Scientist: An arginine sits between two glutamates in a loop of our target, a DUF1311 domain-containing protein from Gammaproteobacteria.

The target sequence is: MRFLLVFNLVLMSFCAQAQEREIPEDCEVLEGWVTVWIDQVRQAREQIINLKMEGQAPDSDLESKYEYVKYESERFSKAFETRCNSQGFQAQN

The starting antibody Fv is: VH: QVQLVQSGAEVKKPGASVKVSCKAFGYNFDYNFIHWVRQAPGQGLEWVGWIIPKYGVTNYAQKFQGRVTMTRDTSISTAYMELSRLRSDDTAVYYCARLKDSPSSKSIWGQGTMVTVSS VL: DIQMTQSPSSVSASVGDRVTIACRASESISNNLNWYQQRPGKAPQLLIYAASNLHSGVPSRFSGSGSGTDFTLTINSLQPEDFATYYCQQFFSPAGTFGGGTKLEIK

Predicted complex (target, then binder):
Amino acid sequence: MRFLLVFNLVLMSFCAQAQEREIPEDCEVLEGWVTVWIDQVRQAREQIINLKMEGQAPDSDLESKYEYVKYESERFSKAFETRCNSQGFQAQN
Amino acid sequence: QVQLVQSGAEVKKPGASVKVSCKAFGYNFDYNFIHWVRQAPGQGLEWVGWIIPKYGVTNYAQKFQGRVTMTRDTSISTAYMELSRLRSDDTAVYYCARLKDSPSSKSIWGQGTMVTVSS
Amino acid sequence: DIQMTQSPSSVSASVGDRVTIACRASESISNNLNWYQQRPGKAPQLLIYAASNLHSGVPSRFSGSGSGTDFTLTINSLQPEDFATYYCQQFFSPAGTFGGGTKLEIK
């Protein structure tokens, strides 16, 4: 409950220009976006790990990037699971 | 006034790299996707990729994956595209553009940067 | 990935004619389609956004229609300045995709 409220406040701080992109209805297109966001999460996580291996902490810019791509990944993945789950074989083309 | 201004023409040899710049004026650079699109002489438009300037998030066309790097410097409202291991078929005009994807966004294209790759 | 197919690849027409250019997406893109005009040696310029919305400053002889997979650009009463190449472009896919273009030539 408390974790969800904090997450929602962070999402609201994105509101001005980086406002939420429309989630595509087409499952192949939506899967493409899911792939992009998941890859961005992986890349941001790798950057954080590399900094920690050098004895450093991520700065606020890297943390903000990670939270942003994580949010978009979760939002698009949930939409894909909800809309395309029964059609998963078609989305794998 | 809102515009994108690109760096000047480049002549390169095969195997070299090129870095094209794109400076934004008159709008909030941080929050708008910058697309890179190229056009070989006499050919159509080919999408290269995009960057989200605020976060440095990038997406590249499969064909360019591993050869293209898109970066930015938000303090000077400038996006960059670097293409490495150049080949003669990379000869093209390279545009940066803001594409319209919402009622409030604006369509803005840079003037283009000619990159010629020849021996 | 979404493929955008334009037809015809070229068209020859006279001043005053009506011309229709087609664009087909390989998958539904709803109304997420823009039309651009490109004159020789110039950057593309937006004509129509979201399938049917006329961009500011574009003459009313230009119109767009369609949704889903089939889209058209119509130019009523061609003017000399309309002889250019026209591109459709979808903006919902991560890999932004353009049609092959339609070159409009004076007859």
């Amino acid at each position: 409950m408390r974790f969800l409220l904090v997450f929602n406040l962070v999402l609201m701080s994105f509101c001005a220009q980086a406002q939420e992109r429309e989630i595509p209805e087409d499952c192949e297109v939506l899967e493409g976006w899911v792939t992009v966001w998941i890859d961005q999460v992986r890349q941001a996580r790798e950057q954080i790990i590399n900094l920690k291996m050098e004895g450093q902490a991520p700065d606020s810019d890297l943390e903000s990037k990670y939270e942003y791509v994580k949010y978009e990944s979760e939002r698009f993945s949930k939409a894909f699971e909800t809309r395309c789950n029964s059609q998963g074989f078609q989305a794998q083309n | 006034q809102v515009q994108l201004v690109q760096s000047g023409a480049e002549v390169k040899k095969p195997g070299a790299s090129v870095k094209v710049s794109c400076k934004a004026f008159g709008y909030n650079f941080d929050y708008n996707f910058i697309h890179w699109v190229r056009q070989a002489p006499g050919q159509g438009l080919e999408w290269v990729g995009w960057i989200i300037p605020k976060y440095g998030v990038t997406n590249y066309a499969q064909k360019f994956q591993g050869r293209v790097t898109m970066t930015r410097d938000t303090s000077i409202s400038t996006a960059y595209m670097e293409l490495s291991r150049l080949r003669s078929d990379d000869t093209a005009v390279y545009y940066c553009a803001r594409l319209k994807d919402s009622p409030s966004s604006k369509s803005i294209w840079g003037q283009g940067t000619m990159v010629t790759v020849s021996s | 990935d979404i493929q955008m197919t334009q037809s015809p690849s070229s068209v020859s027409a006279s001043v005053g004619d009506r011309v229709t250019i087609a664009c087909r997406a390989s998958e539904s893109i709803s109304n997420n389609l823009n039309w651009y005009q490109q004159r020789p040696g110039k950057a593309p310029q937006l004509l129509i956004y979201a399938a049917s919305n006329l961009h500011s400053g574009v003459p009313s002889r230009f119109s767009g229609s369609g949704s889903g997979t089939d889209f058209t650009l119509t130019i009523n009463s061609l003017q000399p300045e309309d002889f250019a190449t026209y591109y459709c472009q979808q903006f919902f896919s991560p890999a932004g995709t353009f049609g092959g273009g339609t070159k409009l030539e004076i007859k």

Where do they meet?

Colleague: At that arginine, Arg21, and across the neighbouring helices. Binder residues carry HC or LC for heavy or light chain, numbered sequentially along each; unprefixed residues are the target's. All structures and binding outcomes here are computed predictions, judged by a model's score for the interface rather than measured.

Scientist: What does the first trial, HC Y31F, do?

Colleague: HC Tyr31, in CDR-H1, has no stable contact. The change is level by the score and is not kept. Phenylalanine makes a backbone hydrogen bond to Gln19, but removing the hydroxyl seems to matter little.

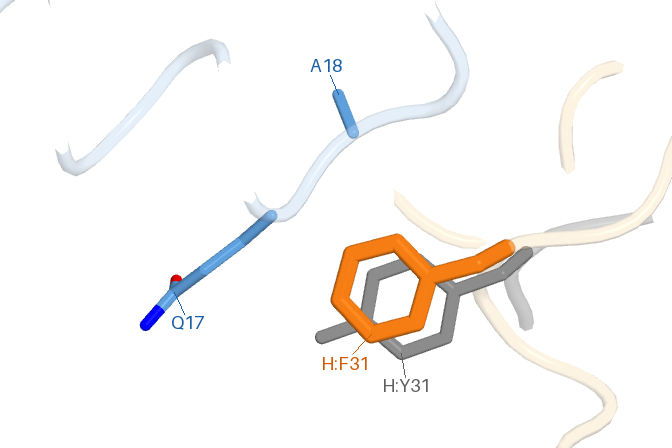
HC Y31F near Gln17 and Ala18, with the old side chain gray, the new one orange and target residues blue. The close-ups each come from a single predicted structure, whose polar contacts are dashed; the text follows the consensus of the predictions, so the two can differ.

Scientist: And HC Y31L?

Colleague: It replaces the same unengaged tyrosine. This design is superior by the score and becomes the baseline. Leucine lies against Glu20, Arg21 and Tyr68, with a backbone hydrogen bond to Arg21. The pose shifts: LC Ser30 bonds to Asp26, and HC Ile52 leaves Tyr68. A smaller, branched side chain probably fits between loop and helix better than a ring.

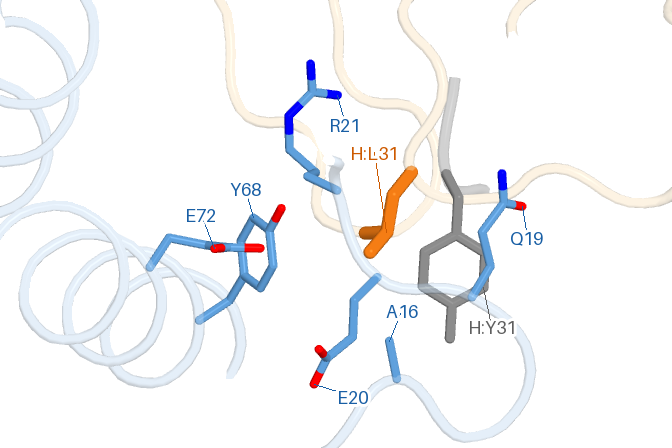
HC Y31L with Glu20, Arg21 and Tyr68, the old binder overlaid on the new pose.

Scientist: What about HC K54V, in CDR-H2?

Colleague: HC Lys54 has no lasting partner. By the score, the change is inferior. Valine finds no partner either, and although HC Asp101 gains a salt bridge to Arg21, HC Leu31 loses Glu20 and Arg21. The cost may therefore be indirect.

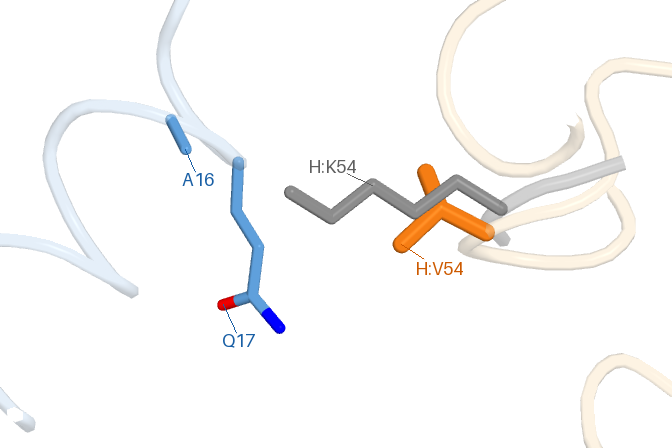
HC K54V near Ala16 and Gln17.

Scientist: How does HC F33P/I52F/Y55W fare?

Colleague: HC Phe33 touches Arg21 and Trp33, HC Ile52 touches Trp37, and HC Tyr55 touches Tyr68. The trial is far inferior by the score, and no reliable pose emerges. Proline may distort CDR-H1, or the larger rings may crowd the helices.

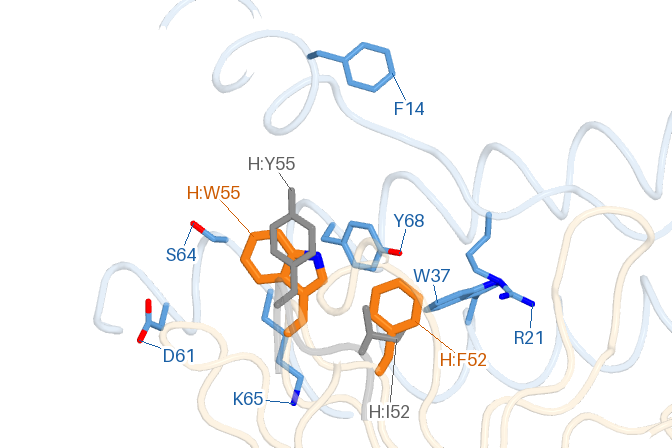
HC I52F/Y55W with Arg21, Trp37, Lys65 and Tyr68.

Scientist: And HC D30L with LC S30Y?

Colleague: HC Asp30 has no steady contact, while LC Ser30, in CDR-L1, hydrogen-bonds to Asp26. The score rates this pair far inferior. The new leucine stays unengaged, and tyrosine trades the hydrogen bond for packing. HC Leu31 also loses Glu20 and Arg21; either loss could contribute.

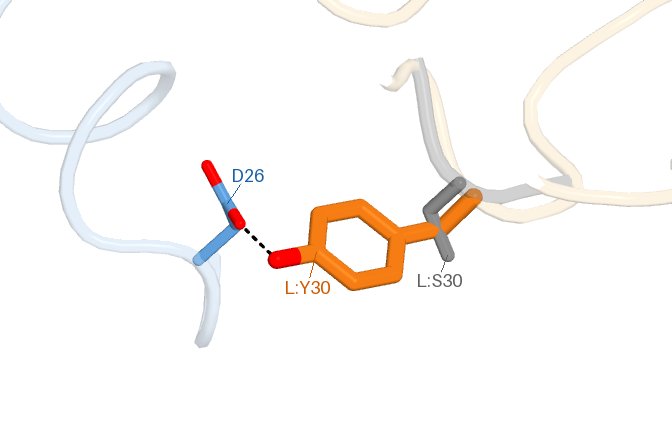
LC S30Y beside Asp26, the old binder overlaid on the new pose.

Scientist: What comes of HC N32D with LC N32Y/F92H?

Colleague: HC Asn32 grazes Arg21, LC Asn32 grazes Asp26 and Val29, and LC Phe92, in CDR-L3, rests on Glu28 and Val29. The result is superior by the score, so all three join the baseline. The aspartate forms a salt bridge with Arg21, as does HC Asp101. Tyrosine covers Asp26 and Val29, and histidine keeps the old ring's partners. Charge pairing and fuller packing may both help, but their shares cannot be separated.

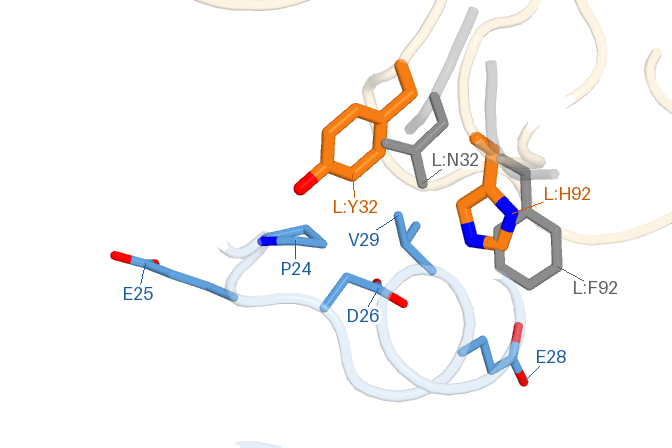
LC N32Y/F92H with Asp26, Glu28 and Val29.

Scientist: What about HC F33P/K54Y/V57I?

Colleague: HC Phe33 contacts Arg21 and Trp33, HC Lys54 now bonds to Gln19, and HC Val57 nestles among Gln40, Lys65, Tyr68 and Val69. This combination is inferior by the score. Isoleucine adds Trp37, but proline loses Trp33 and tyrosine loses Gln19, which plausibly outweighs the gain.

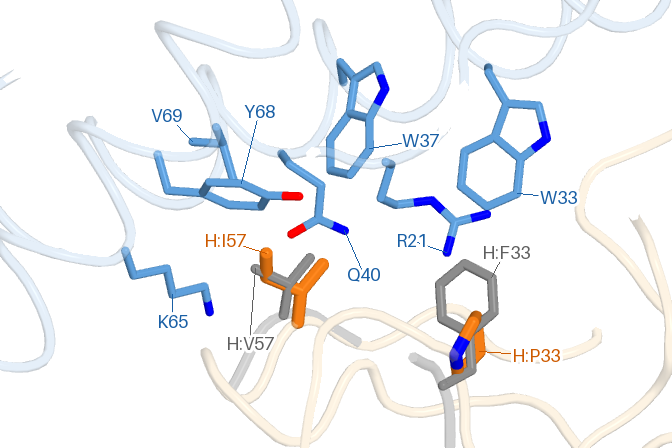
HC F33P/V57I with Arg21, Trp33, Trp37, Gln40 and Tyr68.

Scientist: And HC I52V alone?

Colleague: HC Ile52, in CDR-H2, leans on Trp37. The score is essentially unchanged, and the baseline stays. Valine touches Tyr68 instead, apparently a fair exchange of aromatic neighbours.

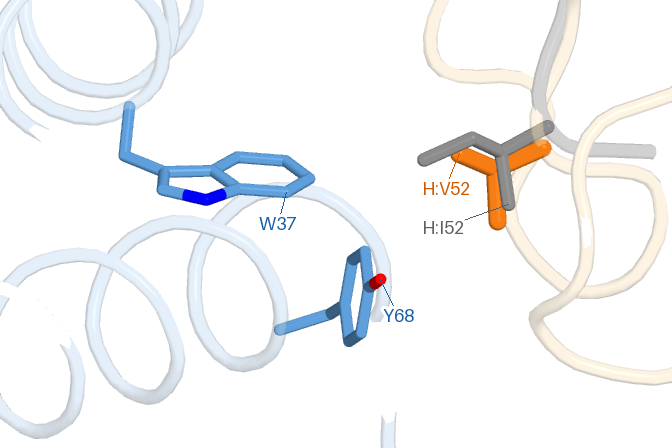
HC I52V with Trp37 and Tyr68.

Scientist: How about HC L31Y/V57I?

Colleague: HC Leu31 meets Gln19, Glu20 and Tyr68 and bonds to Arg21; HC Val57 keeps its helical partners. The pair is far inferior by the score. Tyrosine retains only Gln19, isoleucine again adds Trp37, and the salt bridges from HC Asp32 to Arg21 and HC Arg72 to Asp61 disappear. The ring probably fits the loop poorly, though isoleucine may share the cost.

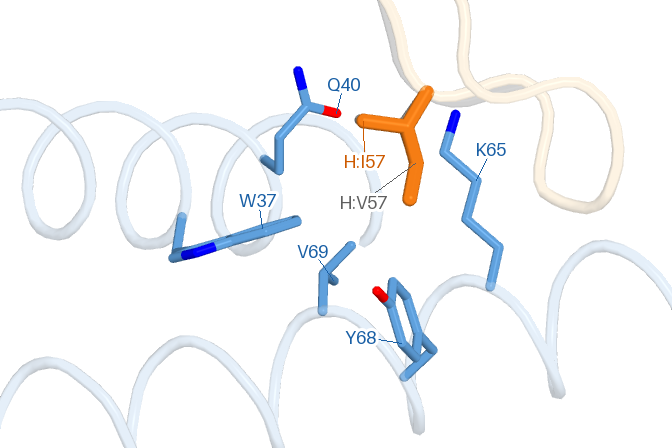
HC V57I among Trp37, Gln40, Lys65, Tyr68 and Val69.

Scientist: What does HC F33L/K106Q do?

Colleague: HC Phe33 lies against Arg21 and Trp33, while HC Lys106, in CDR-H3, has no regular partner. By the score this is superior, and both changes enter the baseline. Leucine keeps both contacts and glutamine makes none. HC Leu31 regains packing against Arg21, while HC Asp32 loses its salt bridge. The smaller leucine may let the arginine settle differently, but neither change is tested alone.

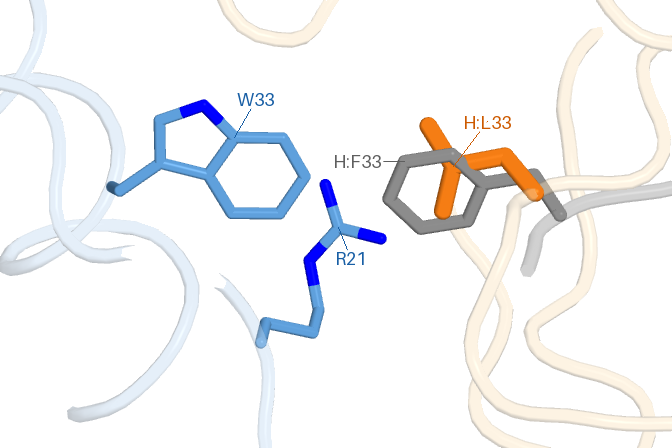
HC F33L with Arg21 and Trp33.

Scientist: And HC L31K with LC Y32M/P94T?

Colleague: HC Leu31 spans Gln19 through Arg21 and Tyr68. LC Tyr32 covers Asp26 and Val29, and LC Pro94 sits on Gly32, Trp33 and Val36. The trial comes out far inferior by the score. Methionine preserves its position's contacts, but lysine holds only Gln19 and threonine loses Gly32. New hydrogen bonds elsewhere, to Glu22 and Glu28, seemingly cannot replace that packing.

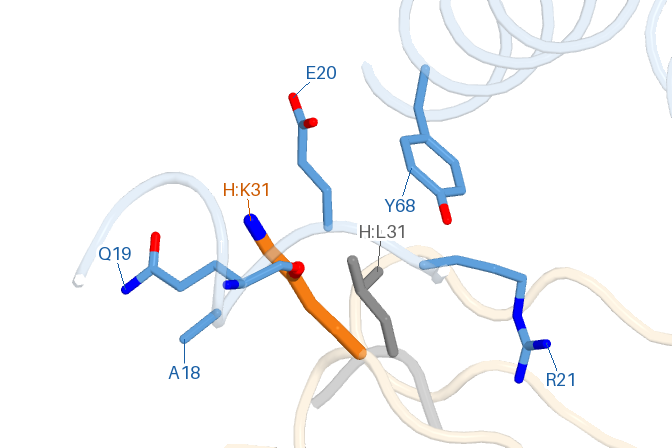
HC L31K with Gln19, Glu20, Arg21 and Tyr68.

Scientist: What happens with HC D32F/V57K?

Colleague: HC Asp32 now only brushes Arg21, and HC Val57 contacts Gln40, Lys65, Tyr68 and Val69. The design is far inferior by the score, with no trustworthy pose. Burying a positive charge beside Lys65 could be costly, as could adding a ring near Arg21.

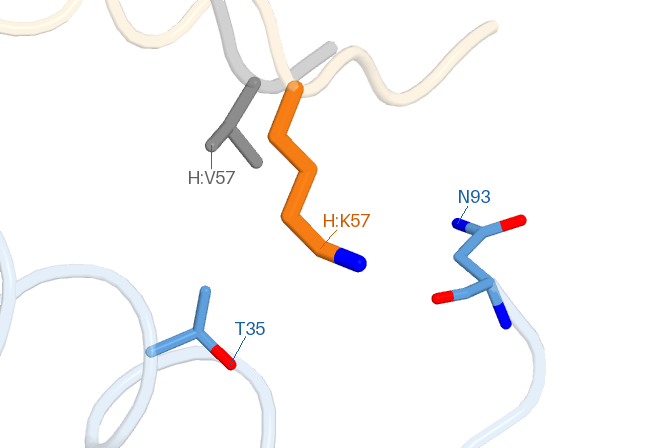
HC V57K with Thr35 and Asn93, the old binder overlaid on the new pose.

Scientist: And HC L31F/L33F?

Colleague: Both leucines touch Arg21; HC Leu31 also reaches Gln19, Glu20 and Tyr68, and HC Leu33 reaches Trp33. By the score, the pair is far inferior. HC Phe33 keeps those partners, but HC Phe31 retains only the backbone bond to Arg21, again suggesting that a ring fits poorly there.

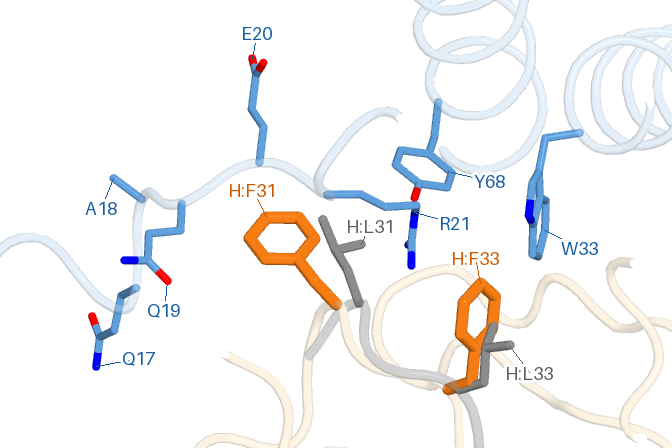
HC L31F/L33F with Gln19, Glu20, Arg21, Trp33 and Tyr68.

Scientist: What of HC W50F with LC H92Y/P94M?

Colleague: HC Trp50 and LC Pro94 share Trp33 and Val36, the proline also touching Gly32, while LC His92 meets Glu28 and Val29. The score places this far inferior to the baseline. Tyrosine keeps the histidine's partners, but phenylalanine loses steady contact and methionine misses Gly32. This helix face probably needs both the broad indole and the compact proline.

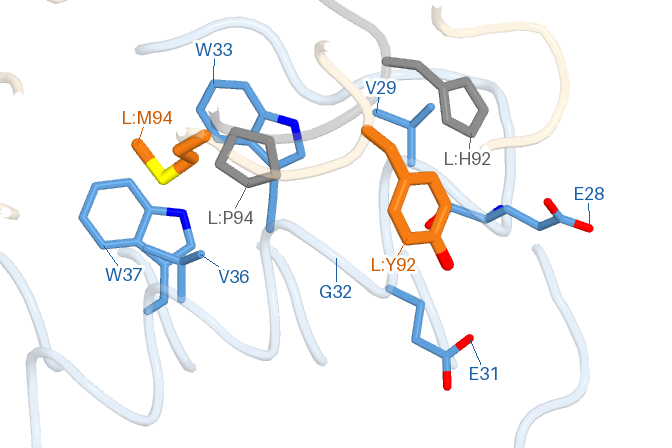
LC H92Y/P94M with Glu28, Val29, Gly32, Trp33 and Val36.

Scientist: How does HC K54Q/T58Y with LC S30K fare?

Colleague: HC Lys54 is unengaged here, HC Thr58 has a backbone hydrogen bond to Gln40, and LC Ser30 skims Asp26. The trial is inferior by the score. Glutamine stays free, tyrosine keeps the backbone bond, and the new lysine forms a salt bridge with Asp26. These contacts do not explain the decline.

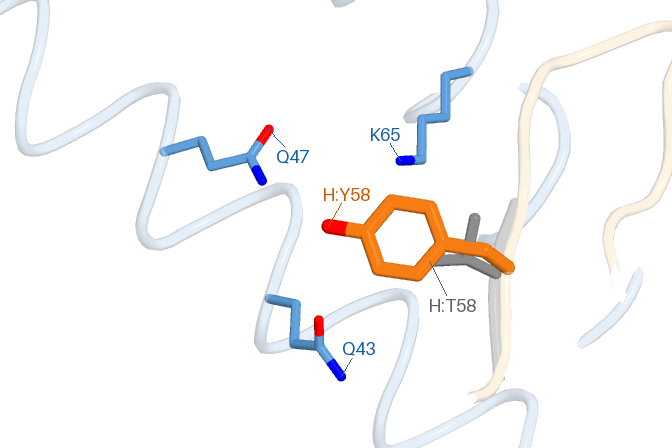
HC T58Y near Gln43, Gln47 and Lys65.

Scientist: And HC L31I/S102I with LC S28R?

Colleague: HC Leu31 holds Gln19 through Arg21 and Tyr68; HC Ser102 just reaches Glu22, and LC Ser28 just reaches Glu28. The result is comparable by the score and is not kept. HC Ile31 preserves the leucine's contacts and adds a backbone bond to Gln19, HC Ile102 rests against Glu22, and the arginine remains peripheral. Another branched aliphatic residue thus seems tolerated at HC position 31.

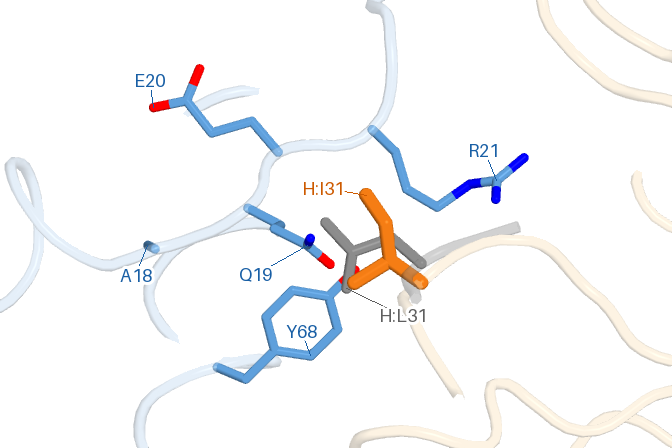
HC L31I with Gln19, Glu20, Arg21 and Tyr68.

Scientist: What about HC L31Y/I52F with LC H92Y?

Colleague: HC Leu31 has those same partners, HC Ile52 touches Trp37, and LC His92 touches Glu28 and Val29. This is far inferior by the score. HC Tyr31 engages only Gln19, phenylalanine moves to Tyr68, and LC Tyr92 adds a hydrogen bond to Glu28. Lost loop packing is a likely contributor.

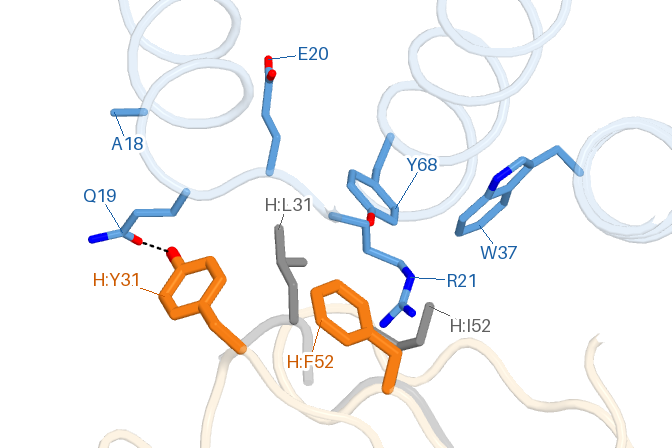
HC L31Y/I52F with Gln19, Arg21, Trp37 and Tyr68.

Scientist: Which design is best overall?

Colleague: The one carrying HC Y31L/N32D/F33L/K106Q and LC N32Y/F92H. It is far superior to the start by the score, and its predicted interface is confident.

Its sequence is: VH: QVQLVQSGAEVKKPGASVKVSCKAFGYNFDLDLIHWVRQAPGQGLEWVGWIIPKYGVTNYAQKFQGRVTMTRDTSISTAYMELSRLRSDDTAVYYCARLKDSPSSQSIWGQGTMVTVSS VL: DIQMTQSPSSVSASVGDRVTIACRASESISNYLNWYQQRPGKAPQLLIYAASNLHSGVPSRFSGSGSGTDFTLTINSLQPEDFATYYCQQFHSPAGTFGGGTKLEIK

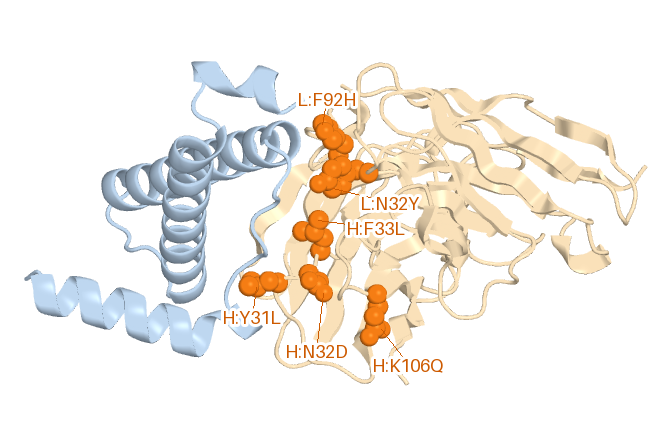
The final complex, with the target pale blue, the binder pale orange and side chains that differ from the start as orange spheres.

Scientist: So what does this target want from a binder?

Colleague: The predictions favor a branched aliphatic residue at HC position 31, between the Arg21 loop and Tyr68; leucine there is the only gain isolated by a single change. Around Arg21 they also favor HC Leu33 and a negative partner such as HC Asp101.

On the helices, they favor hydrophobic packing: HC Trp50 and LC Pro94 over Trp33 and Val36, isoleucine or valine at HC position 52, and HC Tyr55 and HC Val57 against Tyr68, beside the backbone bond from HC Thr58 to Gln40. The polar rings of LC Tyr32 and LC His92 suit Val29 and its acidic neighbours.

They disfavor rings at HC position 31. With less certainty, since these come in combinations, they also disfavor lysine at HC positions 31 or 57, proline at HC position 33, and replacing HC Trp50 or LC Pro94. An added salt bridge or hydrogen bond does not reliably improve predicted binding, especially when packing is lost.